Biochemist: The target is chorismate mutase from Euryarchaeota, with this sequence: MSLDEMRSKIEEIDRRIMELIAERTDIAILIAEIKEREGLPITDKDQEKKVMQRVSKNADLFGVDKEGVERIFQMLIELNKSKQRRKF

The starting minibinder is: SLSSRVRILIAFAREELREASDPGTREFLRAVISELESLLAEVEALERRIGGGRPSPAEARELRALRGRLRGAMERVIARMERAAREARQ

Modelled complex:
């Protein structure tokens, strides 16, 4: 595989990551709607902890840098909480 | 994928339809599910044409239009549910 082909593969992967982020955001917004109906707070520290525990286990399972991936997912959680408060 | 996002909203709307008792809300949900199923077919056809690569400028415009339709449907679903919740409290 040439350097140009490898760079093209990275661009393809980046598009897929962006699509997954958008999908995650849609789910977060719909969860916020359910929480509002049920009178639950948007922030749920217990659920955030469960998410980060799963991220840590998946980092081991997939053989990726745990510390780096944990930072990425913390930012994803904050991004989703921002969209939940604004809803769009 | 965009098709995955459409499927998520369809699944959400179907669950809301199972829970809804108000005839107006049920009629709305049936209509939006039908709209979303049509949208899904269009999105899947476009995704097959594009394949795994970078979309052409024309294909990118089509994707933007389809994303707009998803956003509009999602906004309408959320607004309807909020209205239904307010009415149920009265």
């Amino acid at each position: 595989m040439s350097l140009d082909e490898m760079r093209s593969k990275i661009e393809e992967i980046d598009r897929r990551i962006m699509e997954l982020i958008a999908e995650r955001t849609d789910i977060a917004i719909l969860i916020a709607e359910i929480k509002e109906r049920e009178g639950l707070p948007i922030t749920d520290k217990d659920q955030e902890k469960k998410v980060m525990q799963r991220v840590s286990k998946n980092a081991d399972l997939f053989g990726v840098d745990k510390e780096g991936v944990e930072r990425i997912f913390q930012m994803l959680i904050e991004l989703n909480k921002s969209k939940q408060r604004r809803k769009f | 994928s965009l098709s995955s996002r459409v499927r998520i909203l369809i699944a959400f709307a179907r669950e809301e339809l199972r829970e809804a008792s108000d005839p107006g809300t049920r009629e709305f949900l049936r209509a939006v599910i039908s709209e979303l199923e049509s949208l899904l077919a269009e999105v899947e056809a476009l995704e097959r044409r594009i394949g795994g690569g970078r979309p052409s400028p024309a294909e990118a415009r089509e994707l933007r239009a389809l994303r707009g339709r998803l956003r509009g449907a999602m906004e309408r679903v959320i607004a309807r549910m909020e209205r239904a919740a307010r009415e149920a409290r009265q």

Structural biologist: Every structure and every verdict on binding here comes from computation, and none from measurement.

Biochemist: Is the binder substitution R5K deleterious to binding?

Structural biologist: Yes, it is predicted to be severely deleterious. R5, in the binder's first helix, lies against the target's A22 and E23 and forms a salt bridge with its D26. With lysine, no reliable binding pose emerges. The charge is retained, so arginine's reach or its broad guanidinium group probably matters. The starting design remains the current lead.

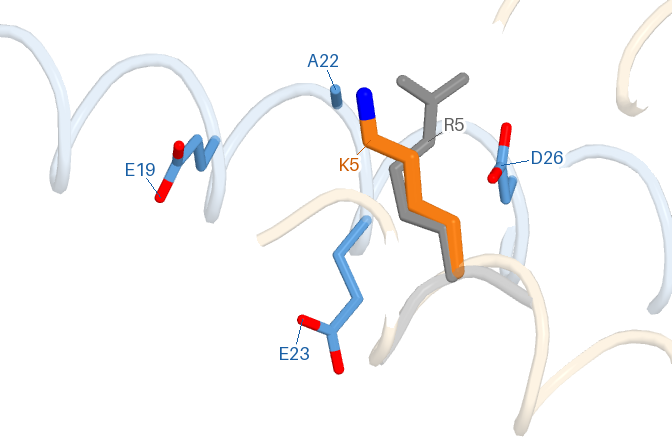
R5K is overlaid on the earlier design's pose near target E19, A22, E23 and D26, with the old side chain gray, the new one orange and target residues blue. Here and below, any dashes link polar atoms that lie close in one sampled model; the discussion ignores those that don't recur across predictions.

Biochemist: Summarise the binding consequence of E82R.

Structural biologist: Enhanced binding is predicted, making this the current lead. In the binder's third helix, E82 pairs with target K87 but sits near the like charges of target E33 and E36. Arginine bridges to E33 instead. Turning repulsion into attraction seems to outweigh losing the K87 pairing, along with binder M74's contact with target F88 and binder M81's with E33.

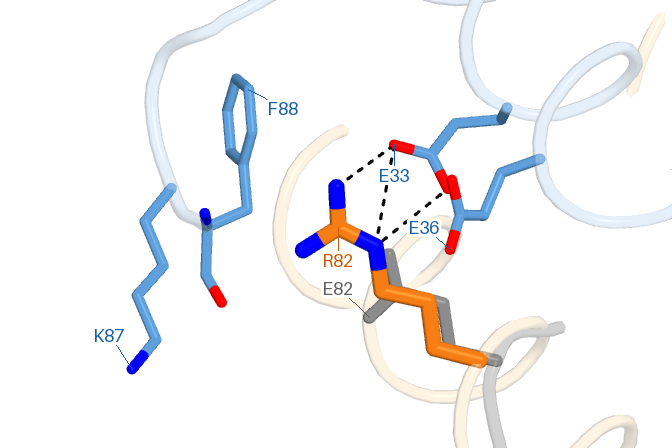
E82R is shown with target E33, E36, K87 and F88.

Biochemist: Does F12Y enhance binding?

Structural biologist: No, predicted binding is essentially unaltered, so F12 stays. Either ring, projecting from the first helix, rests against the target's hydrophobic L30 and I34, and the hydroxyl appears to add little.

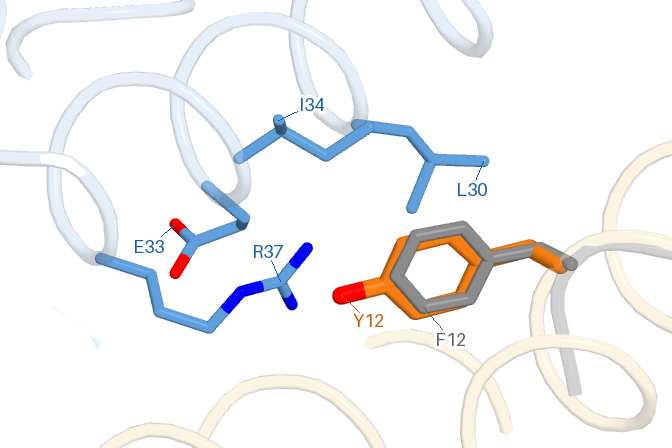
F12Y is shown with target L30, E33, I34 and R37.

Biochemist: Could you say whether E19K is favourable?

Structural biologist: It is neutral in the prediction and is not kept. E19, in the binder's first helix, has no stable target contact. Lysine comes near the target's positive R37, with no evident penalty.

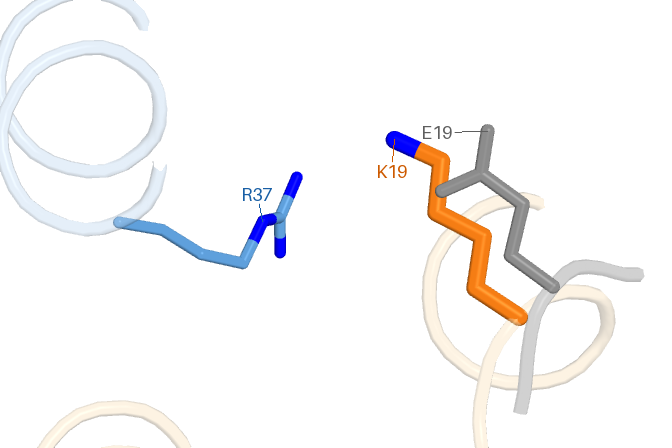
E19K is shown beside target R37.

Biochemist: Is I78M deleterious?

Structural biologist: Yes, modelled binding falls, so I78 stays. This third-helix isoleucine touches target E33 and F88. Methionine also reaches target I29, but binder M74 loses its own contact there. The longer, more flexible chain may be competing with its neighbour.

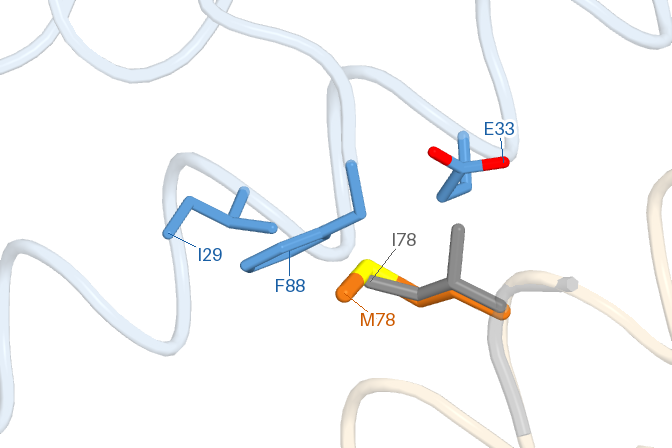
I78M is shown with target I29, E33 and F88.

Biochemist: What is the consequence of V43A?

Structural biologist: Computed binding is about the same, and the current lead stands. Neither side chain at this second-helix position makes lasting contact with the target.

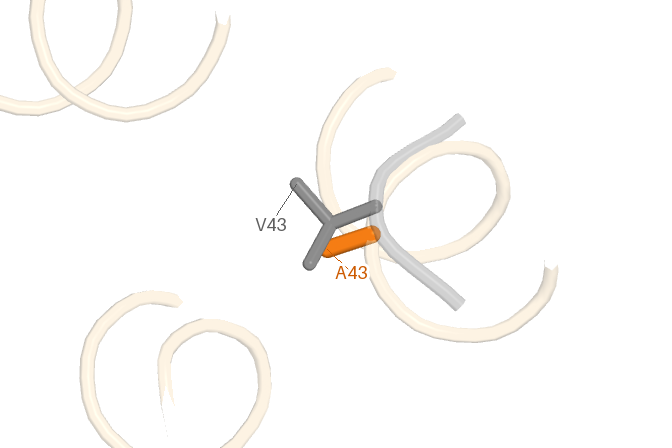
V43A is shown with no target residue near enough to draw.

Biochemist: Does I8R+E75Y+R82F enhance binding?

Structural biologist: No, it greatly reduces predicted binding and is discarded, with no dependable pose to inspect. In the current lead, first-helix I8 lies against target E23 and I27, while third-helix E75 touches target F88 and R82 pairs with target E33. Putting a charge into a hydrophobic contact or removing that salt bridge could each hurt, but no single substitution can be blamed.

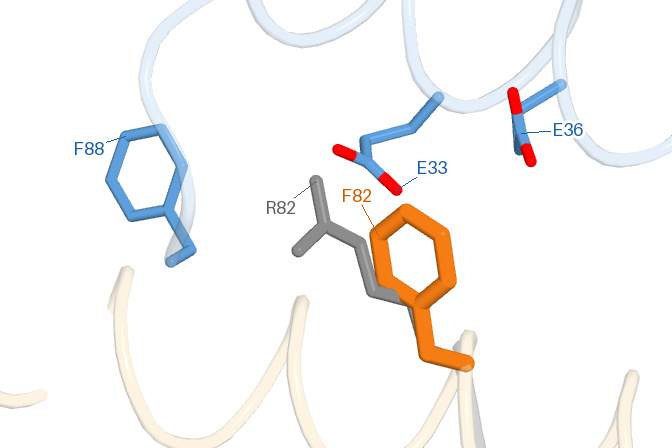
R82F is overlaid on the earlier design's pose near target E33, E36 and F88.

Biochemist: Is S4N a favourable change?

Structural biologist: Yes, it is predicted to be favourable and joins the current lead. S4, early in the binder's first helix, only grazes target E23. Asparagine rests against that glutamate and hydrogen-bonds to it, and the backbone of binder S1 gains a hydrogen bond to it too. The longer amide side chain plausibly secures this end of the helix.

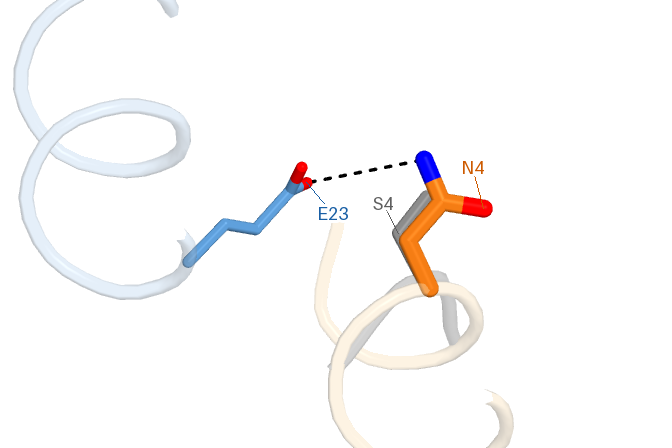
S4N is shown beside target E23.

Biochemist: Is R5Q deleterious?

Structural biologist: Yes, strongly so in the prediction, and R5 stays. Where arginine engages target A22, E23 and D26, glutamine leaves the binder without a credible placement. It is shorter and cannot form the salt bridge. Since lysine also fails, the site seems to need arginine's shape as well as its charge.

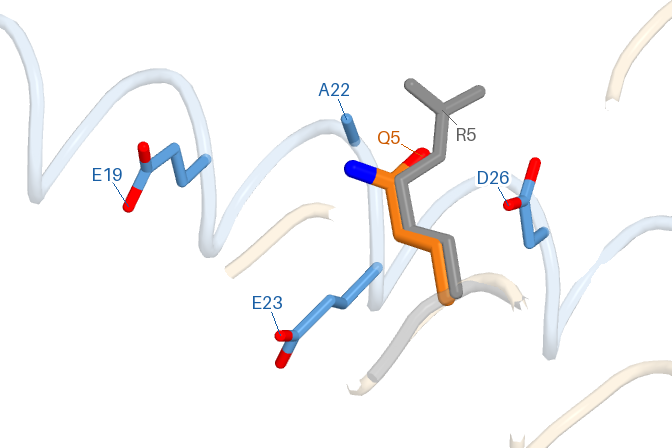
R5Q is shown with target E19, A22, E23 and D26.

Biochemist: Summarise the consequence of E75V+I78A+R82E.

Structural biologist: Greatly reduced binding is expected, so the variant is dropped. Binder V75 still touches target F88, and A78 still touches target E33 and F88. R82, which in the current lead bridges to target E33 and E36 and touches F88, becomes a like charge beside those glutamates, though it pairs with target K87. Binder R71 and M74 gain contacts with F88, while binder N4 loses its packing against target E23. The earlier E82R result makes the charge reversal a likely contributor, but the other substitutions may share the blame.

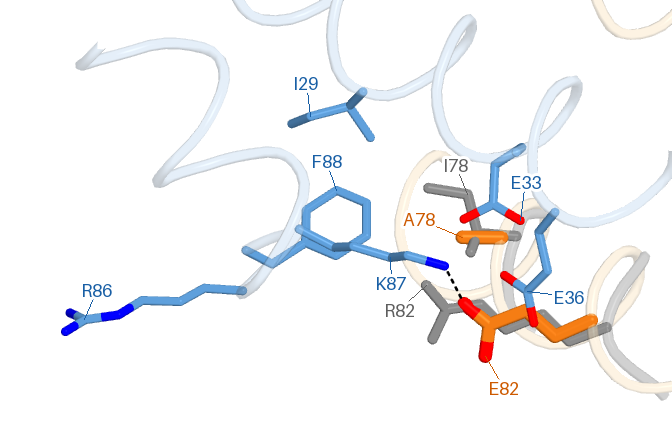
I78A+R82E is shown with target I29, E33, E36, R86, K87 and F88.

Biochemist: Does F12Y+E19R+L70K enhance binding?

Structural biologist: Yes, it enhances predicted binding, and all three enter the current lead. Binder Y12 keeps the contacts with target L30 and I34. Binder R19 lies against target R37 despite their like charges, where glutamate only brushes it. In the third helix, L70 hardly reaches target D26, whereas K70 forms a salt bridge with it. That bridge is an attractive explanation, though this variant does not isolate it.

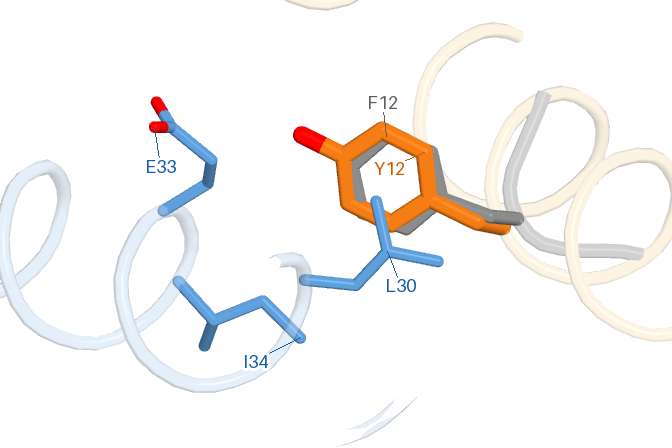
F12Y is shown with target L30, E33 and I34.

Biochemist: Is R82K deleterious?

Structural biologist: No, it is computed to be neutral, and R82 stays. Arginine here pairs with target E33, and lysine with both E33 and E36. Positive charge seems to matter more than shape at this position.

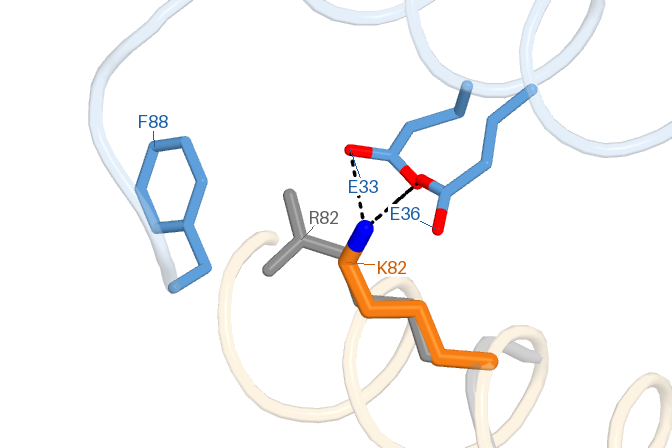
R82K is shown with target E33, E36 and F88.

Biochemist: Summarise what E16Y does to binding.

Structural biologist: Reduced binding is predicted, so E16 stays. This first-helix glutamate forms a salt bridge with target R37. Tyrosine merely leans on R37, and binder R19 stops doing so. An aromatic contact apparently cannot replace the charge pair.

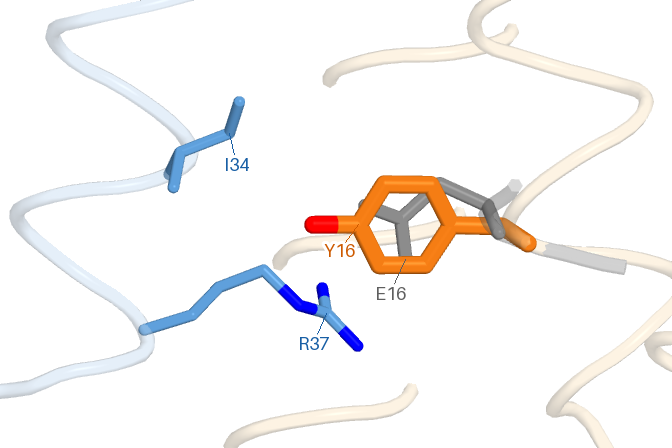
E16Y is shown with target I34 and R37.

Biochemist: Does E75D enhance binding?

Structural biologist: No, modelled binding is much the same, and E75 stays. The shorter aspartate preserves both the charge and the contact with target F88.

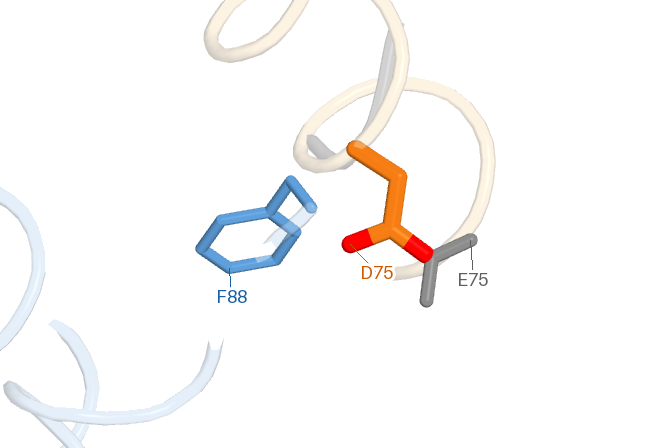
E75D is shown beside target F88.

Biochemist: Could you say whether R19A is favourable?

Structural biologist: It is predicted to be neither favourable nor harmful, and is not adopted. Alanine gives up both the contact and the like-charge encounter with target R37, while binder I8 gains a contact with target E23. Binder R19 therefore looks dispensable.

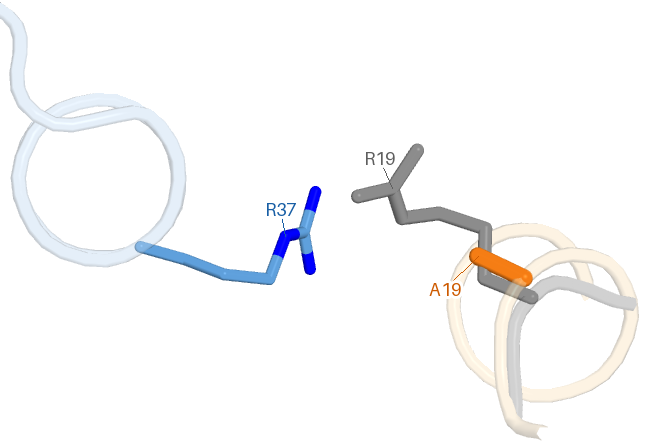
R19A is shown beside target R37.

Biochemist: Is the reversion Y12F deleterious?

Structural biologist: No, the prediction is neutral, and Y12 stays. Both rings again cover target L30 and I34. Together with R19A, this points to L70K as the useful part of the triple substitution, although it has no variant of its own.

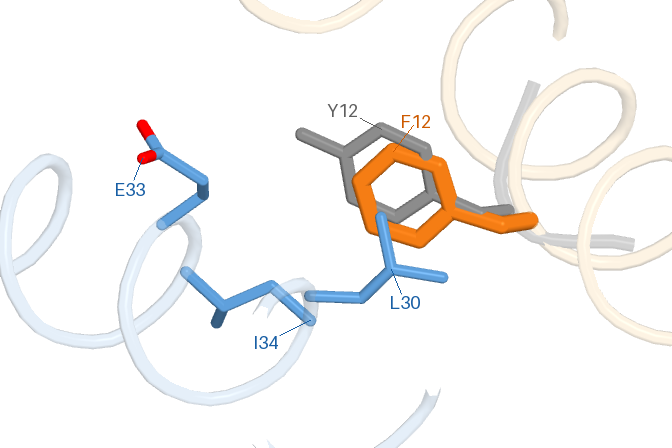
Y12F is shown with target L30, E33 and I34.

Biochemist: What is the binding consequence of R54K?

Structural biologist: Essentially unaltered binding is expected, so R54 stays. This binder loop residue bridges to target E11 but also lies near the target's positive R15. Lysine loses the bridge and only skims R15, so lost attraction and eased repulsion may cancel.

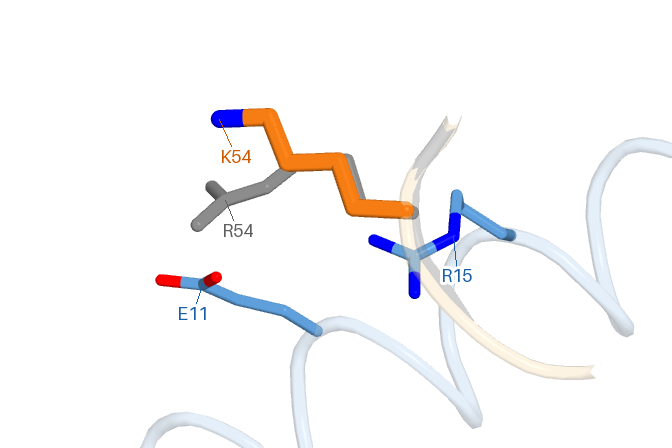
R54K is shown with target E11 and R15.

Biochemist: Which design is best overall?

Structural biologist: The one carrying S4N+F12Y+E19R+L70K+E82R. It is predicted to bind far better than the start, with a confidently modelled interface. Its sequence is: SLSNRVRILIAYAREELRRASDPGTREFLRAVISELESLLAEVEALERRIGGGRPSPAEARELRALRGRKRGAMERVIARMRRAAREARQ

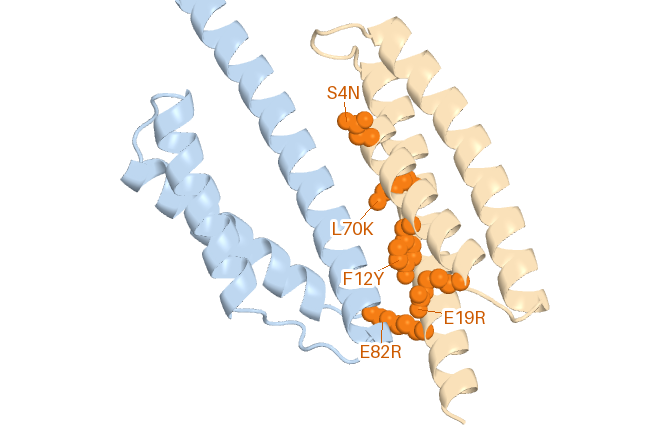
The final complex is shown with the target pale blue, the binder pale orange and side chains that differ from the start as orange spheres.

Biochemist: What does this target want from a binder?

Structural biologist: The predictions favour two helices covering the target's hydrophobic I27, I29, L30 and I34, with complementary charges around them. Binder I8, an aromatic ring at 12, M74 and I78 supply the packing, and phenylalanine and tyrosine serve about equally at 12.

For the target's acidic residues, they favour binder asparagine at 4 to hydrogen-bond with E23, arginine at 5 and probably lysine at 70 to pair with D26, and arginine or lysine at 82 facing E33 and E36. The target's R37 is well matched by glutamate at binder position 16. Binder positions 19, 43, 54 and 75 tolerate the single substitutions examined.

The predictions argue against replacing binder R5, even with lysine, against an acid at 82, and against tyrosine at 16 or methionine at 78.